# Designing a nanobody against a bacterial DUF4440 protein

The target is a bacterial DUF4440 domain-containing protein: MRPALALPLLLLATACATTQAPAPSTAPDTDALAREVAAAETAFARSMAERDFETFASHIADDAIFQPGPATLRGKPAILAAWSKYFEGPEAPFSWKPETVVVLDSGQLAQSKGPVFNPAGEPILEFRSTWRREADGEWKVVFDDGTCLCPRGG

The starting nanobody, numbered sequentially along the chain: QVQLVESGGGLVQAGGSLRLSCAVSGRTFGIKSVGWFRQAPGKEREFVATILLSVNHTLYADSVKGRFTISRDTAKNMVFLQMNSLKIEDTALYYCAVALKGGIYRALRPEGYNYWGQGTQVTVSS

Structure prediction before any mutation:
């Protein structure tokens, strides 16, 4: 004979489960970092428009590689030697703006790309730049190239 | 105010070398470039070489590329122009100059420079 123990009825309070925002992530906010890189690319482009070679140079990492066509320019001194000609006149020979920016999940590298315009405002190239986040939190360009958007026969 | 004193000019045979010096003194903060210009008799002052100080970048006139080298000694506030393989057409009064505003376009032109030395004569003989 087992005595039947009456279990007390447990009143379960119906807690309305509120959808709580996730705890703040420790992973990098890649959308915010993409905005930082877009701003850096915009400032880089503005330095060309403003004829400001020293500010242009400040965006380039010491170890950067530029590939403006078939040539490879290794290191900041070589890049500056090849690009200084674009600053010799009173008007910029081209302009550009970032259209797309993506950032690695690590937050340490980003790629920007967008149109390059001639002085008439016509797109002639698509630039691609890789930006690295330096130890001080500044973004520097480490790779740069472009692809022609030329019309057929032109 | 910035003061500039050139030295090292003189007479030299074609194919020879000279080293010009530019001592820079006074209010040197904010100097963006130090350049060398030259003026032959009956000609306009022309660009020779410049150094953009913040980026340590040098520019040369085509007529002197490979023969002339601009350099600096930051500790002594000195800028130098090493002139090798001198030609008769290099004969001129050589000036150093200081620009307070940056940019390559300004650095290539006499109008971009705020302070000038009195010049040092270079004479190249056959």
């Amino acid at each position: 004979m087992r005595p039947a123990l009456a279990l007390p009825l447990l009143l379960l309070a119906t807690a309305c489960a509120t959808t709580q925002a996730p705890a703040p992530s420790t992973a990098p906010d890649t959308d915010a970092l993409a905005r930082e890189v877009a701003a850096a690319e915009t400032a880089f482009a503005r330095s060309m428009a403003e004829r400001d070679f020293e500010t242009f140079a400040s965006h380039i990492a010491d170890d950067a590689i530029f590939q403006p066509g078939p040539a490879t320019l290794r290191g900041k001194p070589a890049i500056l030697a090849a690009w200084s000609k674009y600053f010799e006149g009173p008007e910029a020979p081209f302009s550009w703006k970032p259209e797309t920016v993506v950032v690695l999940d690590s937050g340490q590298l980003a790629q920007s790309k967008g149109p390059v315009f001639n002085p008439a405002g016509e797109p002639i190239l698509e630039f691609r730049s890789t930006w690295r986040r330096e130890a001080d939190g500044e973004w520097k360009v480490v790779f740069d190239d472009g692809t022609c958007l030329c019309p057929r026969g032109g | 105010q910035v003061q500039l004193v050139e030295s090292g000019g003189g007479l030299v045979q074609a194919g020879g070398s000279l080293r010009l010096s530019c001592a820079v003194s006074g209010r040197t903060f904010g100097i963006k470039s130090v350049g060398w210009f030259r003026q032959a008799p009956g000609k306009e002052r022309e660009f020779v070489a410049t150094i953009l100080l913040s980026v340590n970048h040098t520019l040369y006139a085509d007529s002197v590329k490979g023969r002339f080298t601009i350099s600096r000694d930051t500790a002594k506030n000195m800028v130098f122009l090493q002139m090798n393989s001198l030609k008769i057409e290099d004969t001129a009064l050589y000036y150093c100059a200081v620009a307070l505003k940056g940019g390559i376009y300004r650095a290539l032109r006499p109008e971009g420079y705020n302070y000038w030395g009195q010049g040092t004569q270079v004479t190249v003989s056959s």

Every structure and binding effect described here is a computed prediction, with no measurement behind it.

## 1. His57→Phe

The outcome of His57→Phe, in the nanobody's CDR2 loop, is a predicted gain in binding. Histidine rests against the target's Phe53 and Leu80. Phenylalanine keeps those contacts and also reaches Ala81 and Ser84. This helical patch is mostly nonpolar, so a larger, more hydrophobic ring probably covers it better. The variant becomes the parent sequence.

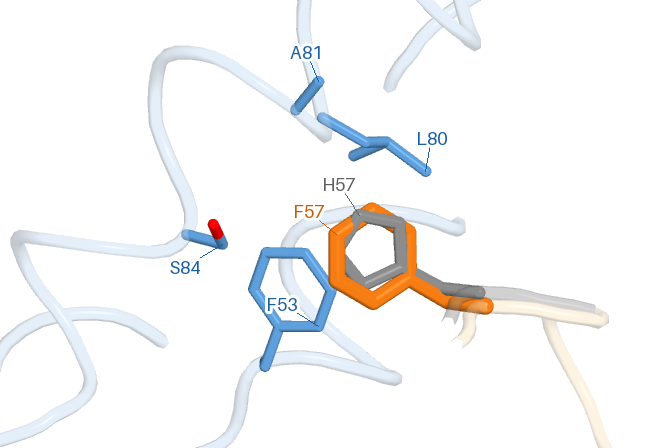
His57→Phe, with the old side chain in gray, the new one in orange, and the target's Phe53, Leu80, Ala81 and Ser84 in blue. Here and below, any dashes link polar atoms that lie close in one sampled model; a bond that most other predictions lack is treated as absent in the text.

## 2. Leu108→Asn

Once Leu108→Asn is made in CDR3, the modelled interaction is severely undermined. Leucine lies against the target's Glu88, whereas asparagine finds no lasting partner. Although glutamate ends in a charge, its stem offers nonpolar surface, which leucine may use better than a short, polar amide can. Leu108 stays.

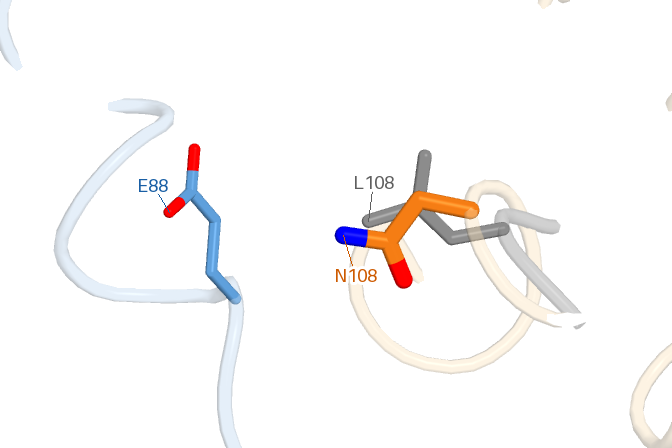
Leu108→Asn beside the target's Glu88.

## 3. Leu108→Phe

For the Leu108→Phe variant, predicted affinity falls relative to the parent sequence. Phenylalanine touches the target's Glu88 just as leucine does, so the contacts alone don't explain the decline. A flat, bulky ring may simply fit less comfortably here, and leucine is kept.

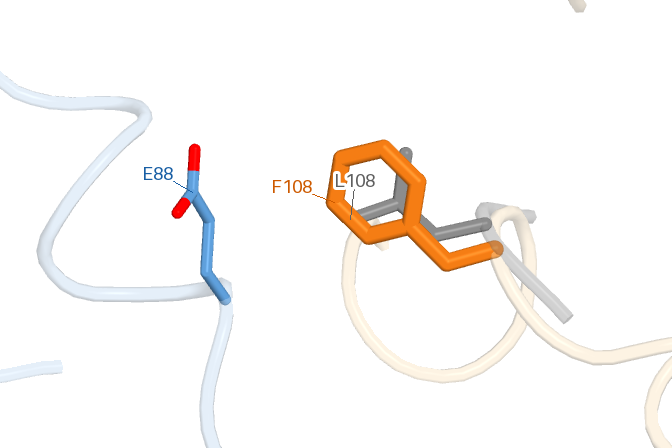
Leu108→Phe, shown with Glu88 of the target.

## 4. Phe57→Ile

Phe57→Ile brings a large loss of predicted binding. Where phenylalanine spans the target's Phe53, Leu80, Ala81 and Ser84, isoleucine meets only Leu80. Neighboring contacts change too, as the nanobody's Leu52 loses the target's Phe53 and the nanobody's Val55 picks it up. Hydrophobicity alone seems insufficient: isoleucine branches close to the backbone and lacks the ring's reach. The parent sequence keeps Phe57.

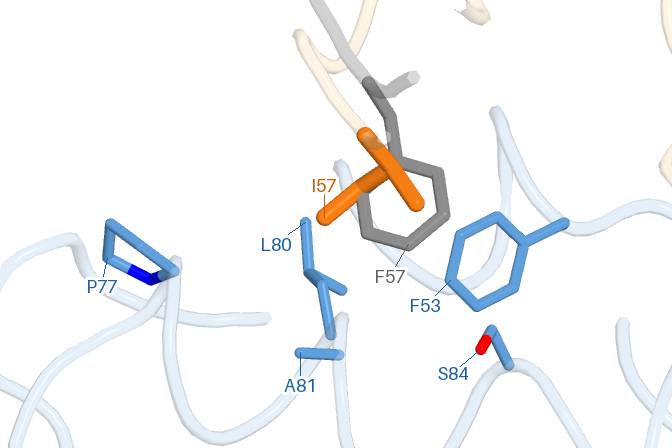
Phe57→Ile among the target's Phe53, Pro77, Leu80, Ala81 and Ser84.

## 5. Phe57→Met

With Phe57→Met in place, the computed interaction is weakened, though less than with isoleucine. Methionine retains the target's Phe53, Leu80 and Ser84 but misses Ala81. Its long, flexible chain appears to cover much of the patch without matching the broad, rigid face of phenylalanine, which remains in place.

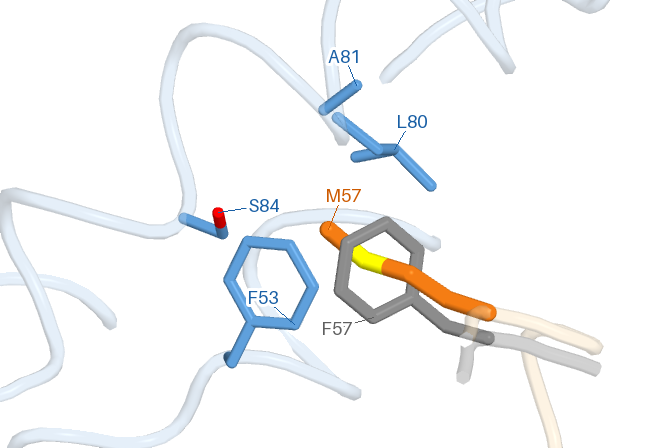
Phe57→Met with the target's Phe53, Leu80, Ala81 and Ser84.

## 6. Gly103→Thr

For Gly103→Thr, in CDR3, predicted affinity drops sharply. The glycine backbone makes a hydrogen bond to the target's Glu54. Threonine loses that bond and leans on the target's Arg51 instead. The nanobody's Ser54 gains a hydrogen bond to Glu54, which evidently does not compensate. Glycine may allow a close approach or a backbone bend that a side chain prevents, and it is retained.

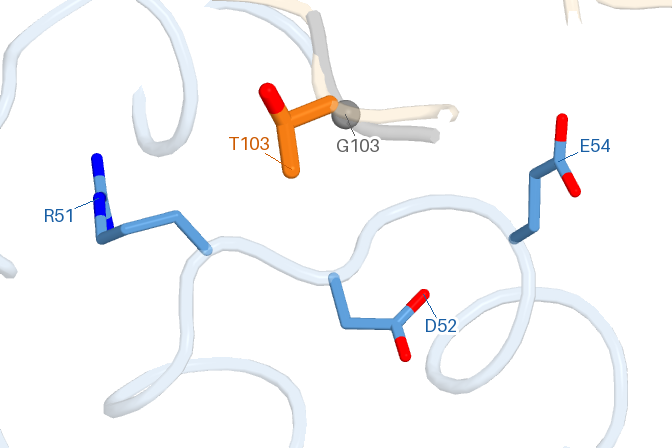
Gly103→Thr near the target's Arg51, Asp52 and Glu54.

## 7. Leu52→Arg

The result of Leu52→Arg, in CDR2, is a major loss of predicted binding. Leucine sits against the target's Phe53. With arginine, the binding arrangement is too uncertain to describe its contacts. One plausible reading is that a long, charged side chain is hard to accommodate in this nonpolar spot. The substitution is dropped.

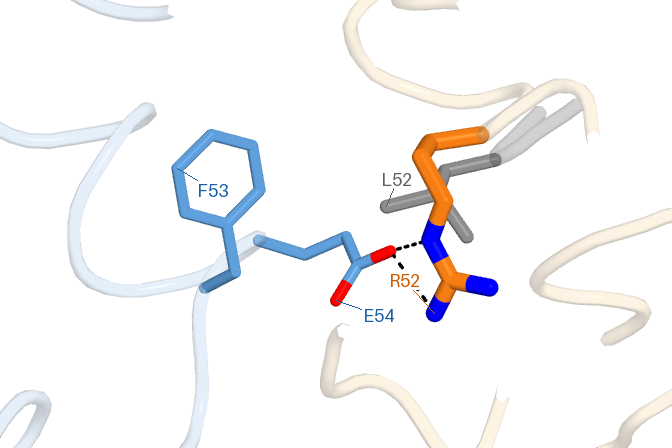
Leu52→Arg alongside the target's Phe53 and Glu54.

## 8. Gly103→Ser

Once Gly103→Ser is made, the predicted interaction is greatly weakened. Serine only grazes the target's Arg51, and the backbone hydrogen bond to the target's Glu54 disappears, with the nanobody's Ser54 again bonding to that glutamate. Since even this small residue behaves like threonine, the difficulty is probably having a side chain at all. Gly103 stays.

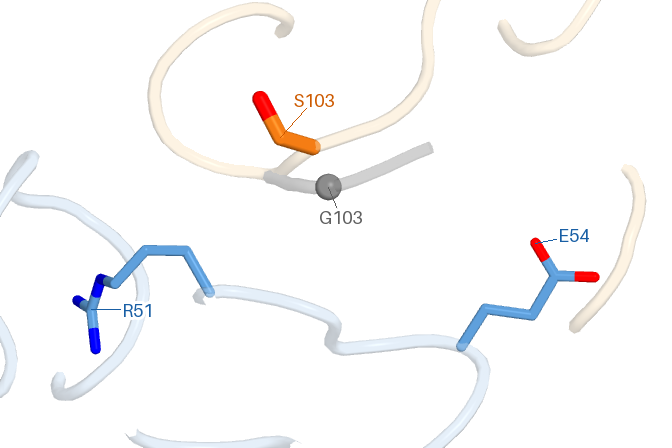
Gly103→Ser with Arg51 and Glu54 of the target.

## 9. Tyr105→Ser

For the CDR3 variant Tyr105→Ser, computed affinity falls steeply. Tyrosine forms a backbone-to-backbone hydrogen bond with the target's Phe87 and lies across Glu88, Gly89 and Pro90, where a helix gives way to a loop. Serine still bonds to the Phe87 backbone but leaves the rest uncovered. Aromatic rings stack well on proline and on the exposed backbone at glycine, which likely explains what is lost. Tyrosine is kept.

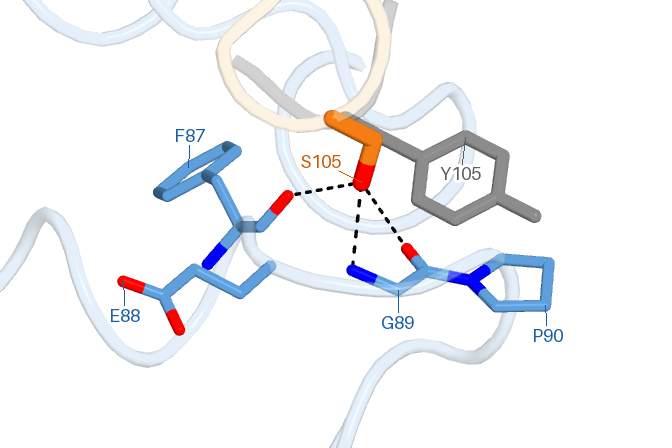
Tyr105→Ser beside the target's Phe87, Glu88, Gly89 and Pro90.

## 10. Tyr105→His

The outcome of Tyr105→His is a loss of predicted binding, milder than with serine. Histidine preserves the backbone-to-backbone hydrogen bond with the target's Phe87 but gives up the contacts with Glu88, Gly89 and Pro90. Its smaller, more polar ring seems unable to replace tyrosine's broad surface. The parent sequence is unchanged.

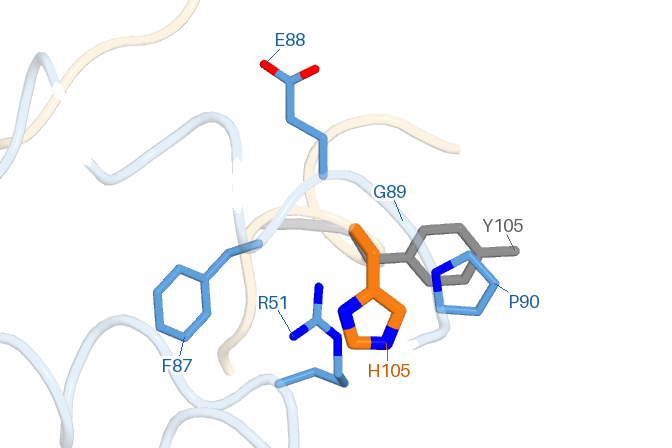
Tyr105→His with the target's Arg51, Phe87, Glu88, Gly89 and Pro90.

## 11. Leu108→Pro

After Leu108→Pro, the modelled interaction is weaker. Proline curls back onto its own backbone and does not maintain leucine's contact with the target's Glu88. Asparagine also loses that contact yet fares worse, a difference the contacts leave unexplained. Leucine carries forward.

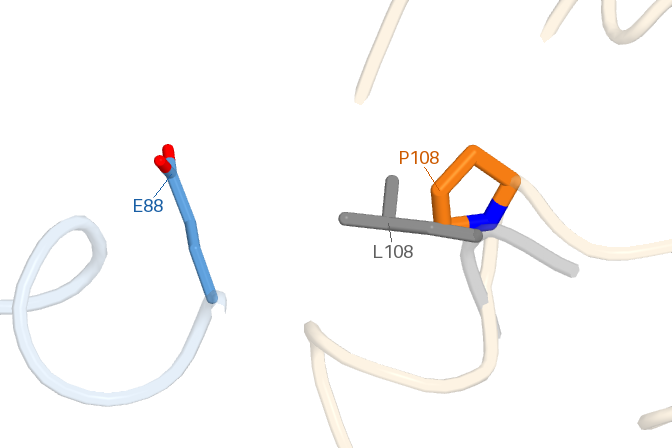
Leu108→Pro next to the target's Glu88.

## 12. Leu52→Phe

For the Leu52→Phe variant, predicted affinity is far below that of the parent sequence. The new ring meets the target's Glu54 and abandons Phe53, leucine's partner. Together with the arginine result, this suggests a space that suits a medium-sized aliphatic side chain and has little room for anything larger. Leu52 stays.

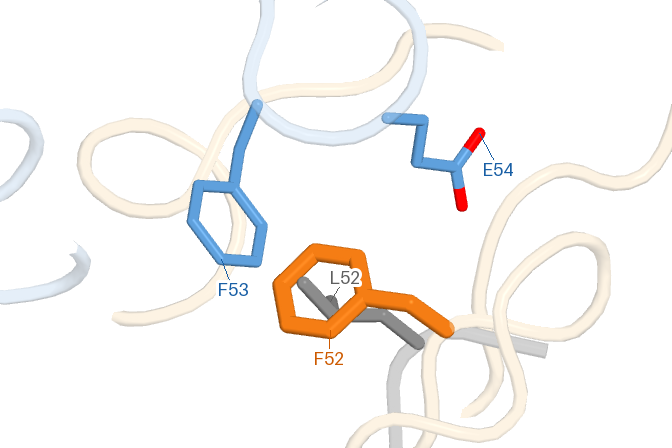
Leu52→Phe with Phe53 and Glu54 of the target.

## 13. Gly103→Asp

Gly103→Asp leads to a loss of predicted binding. Aspartate rests against the target's Arg51, and the backbone hydrogen bond to the target's Glu54 is gone once more. The nanobody's Ser54 now both touches and hydrogen bonds to that glutamate. The penalty is smaller than for serine or threonine, perhaps because a negative charge is welcome near arginine, but glycine keeps its place.

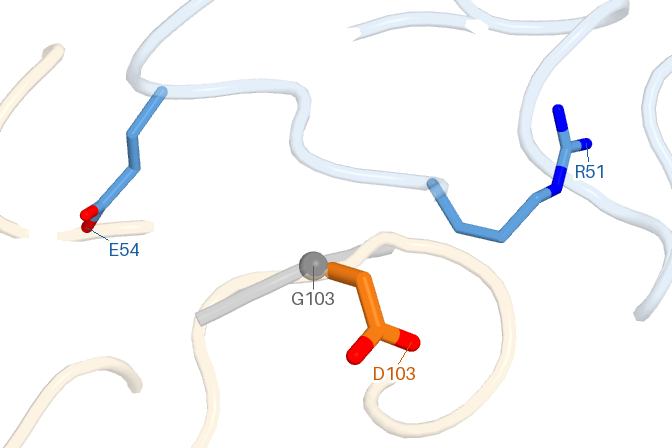
Gly103→Asp near the target's Arg51 and Glu54.

## 14. Ile104→His

Once Ile104→His is made in CDR3, the predicted interaction is badly undermined. Isoleucine nestles among the target's Phe53, Ser84, Phe87 and Glu88, while the histidine variant cannot be placed reliably on the target. A polar ring is probably a poor substitute for a compact hydrophobic side chain against these phenylalanines. Ile104 is retained.

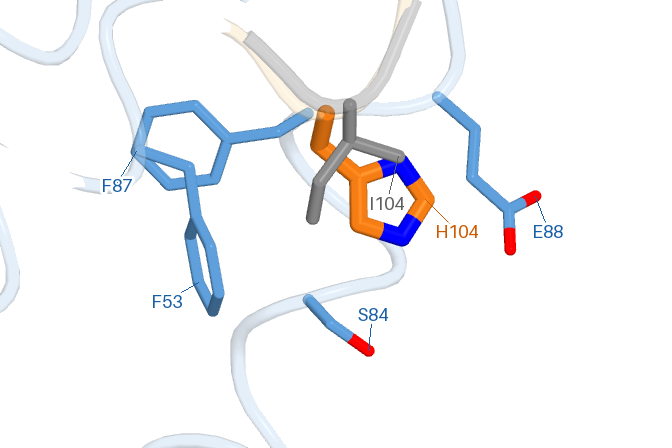
Ile104→His among the target's Phe53, Ser84, Phe87 and Glu88.

## 15. Gly102→Asn

For Gly102→Asn, in CDR3, predicted affinity rises substantially. Glycine only brushes the target's Glu54. Asparagine fits against both Asp52 and Glu54 of the target and forms a hydrogen bond to Asp52. The nanobody's Leu52 also gains contact with Glu54. A neutral amide can donate hydrogen bonds to an acidic surface, so it plausibly makes use of space that glycine leaves empty. This variant, carrying Phe57 and Asn102, becomes the parent sequence.

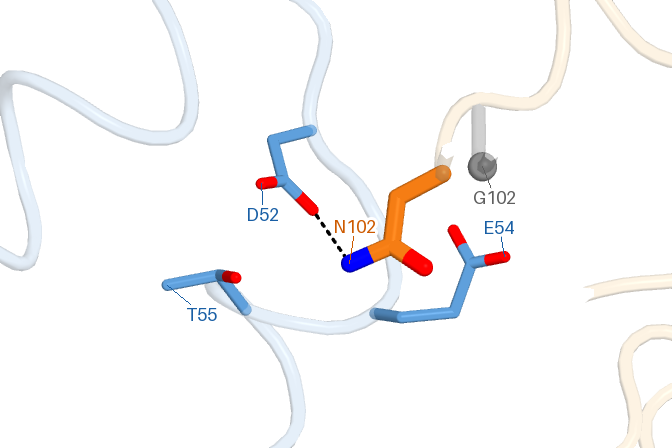
Gly102→Asn with the target's Asp52, Glu54 and Thr55.

## 16. Tyr105→Lys

The outcome of Tyr105→Lys is a large loss of predicted binding. Tyrosine bonds to the backbone of the target's Phe87 and covers Glu88, Gly89 and Pro90, but with lysine no dependable binding geometry emerges. A positive charge might seem a good match for Glu88, yet the serine, histidine and lysine results all point toward a need for a large aromatic face. Tyr105 stays.

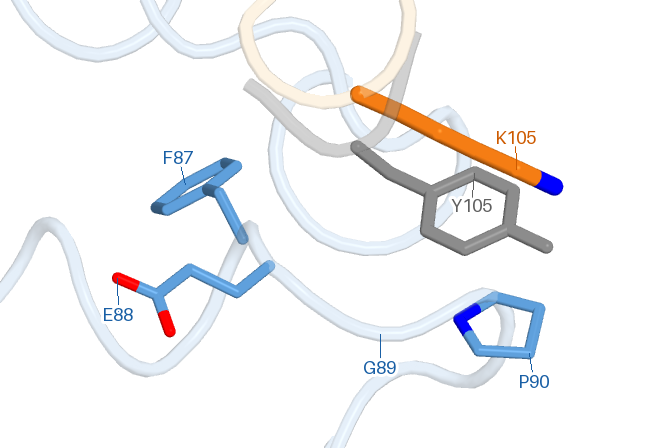
Tyr105→Lys alongside the target's Phe87, Glu88, Gly89 and Pro90.

## 17. Phe57→Ile

When Phe57→Ile is made with Asn102 present, the computed interaction is again severely weakened. Phenylalanine covers the target's Phe53, Leu80, Ala81 and Ser84, whereas this isoleucine variant is modelled too uncertainly to assign contacts. The added hydrogen bond in CDR3 apparently cannot make up for losing the ring in CDR2, so Phe57 is kept.

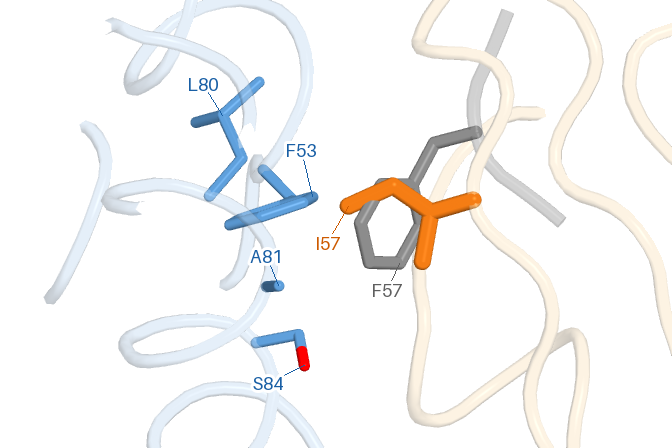
Phe57→Ile beside Phe53, Leu80, Ala81 and Ser84 of the target.

## What this target wants from a binder

The best design carries His57→Phe/Gly102→Asn. It has a confidently modelled interface and is predicted to bind far better than the starting nanobody.

Its sequence is: QVQLVESGGGLVQAGGSLRLSCAVSGRTFGIKSVGWFRQAPGKEREFVATILLSVNFTLYADSVKGRFTISRDTAKNMVFLQMNSLKIEDTALYYCAVALKNGIYRALRPEGYNYWGQGTQVTVSS

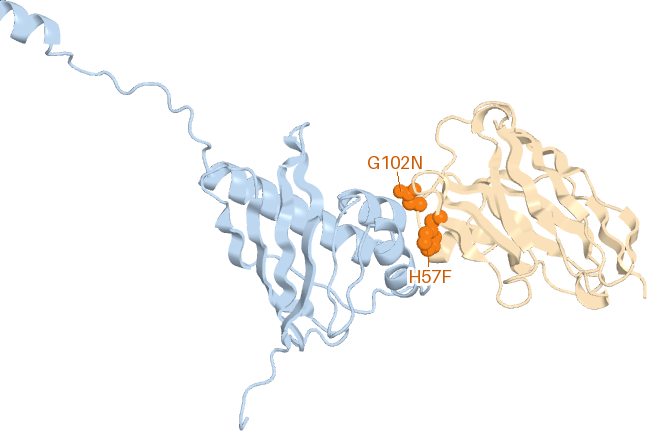
The final complex, with the target in pale blue, the nanobody in pale orange, and the side chains that differ from the start as orange spheres.

The predictions favor well-fitted nonpolar side chains around the target's Phe53. On the nanobody, that means a phenylalanine ring at 57 reaching from Phe53 to Leu80, Ala81 and Ser84, a leucine at 52, and an isoleucine at 104 that also meets Phe87. The nanobody's Val55 touches the target's Glu54, though its preferences are untested.

At the target's acidic Asp52 and Glu54, the predictions favor asparagine at nanobody position 102, which supplies a hydrogen bond, followed by glycine at 103, which bonds through its backbone. Along the target's stretch from Phe87 to Pro90, they favor tyrosine at 105 for its backbone bond and broad ring, with leucine at 108 against Glu88.

The changes to avoid, by these predictions, are adding a side chain at 103, enlarging 52, putting an aliphatic chain at 57, or using smaller, more polar or charged residues in place of Ile104 and Tyr105. Shape appears to matter as much as hydrophobicity, since phenylalanine improves predicted binding at 57 but lowers it at 52 and 108.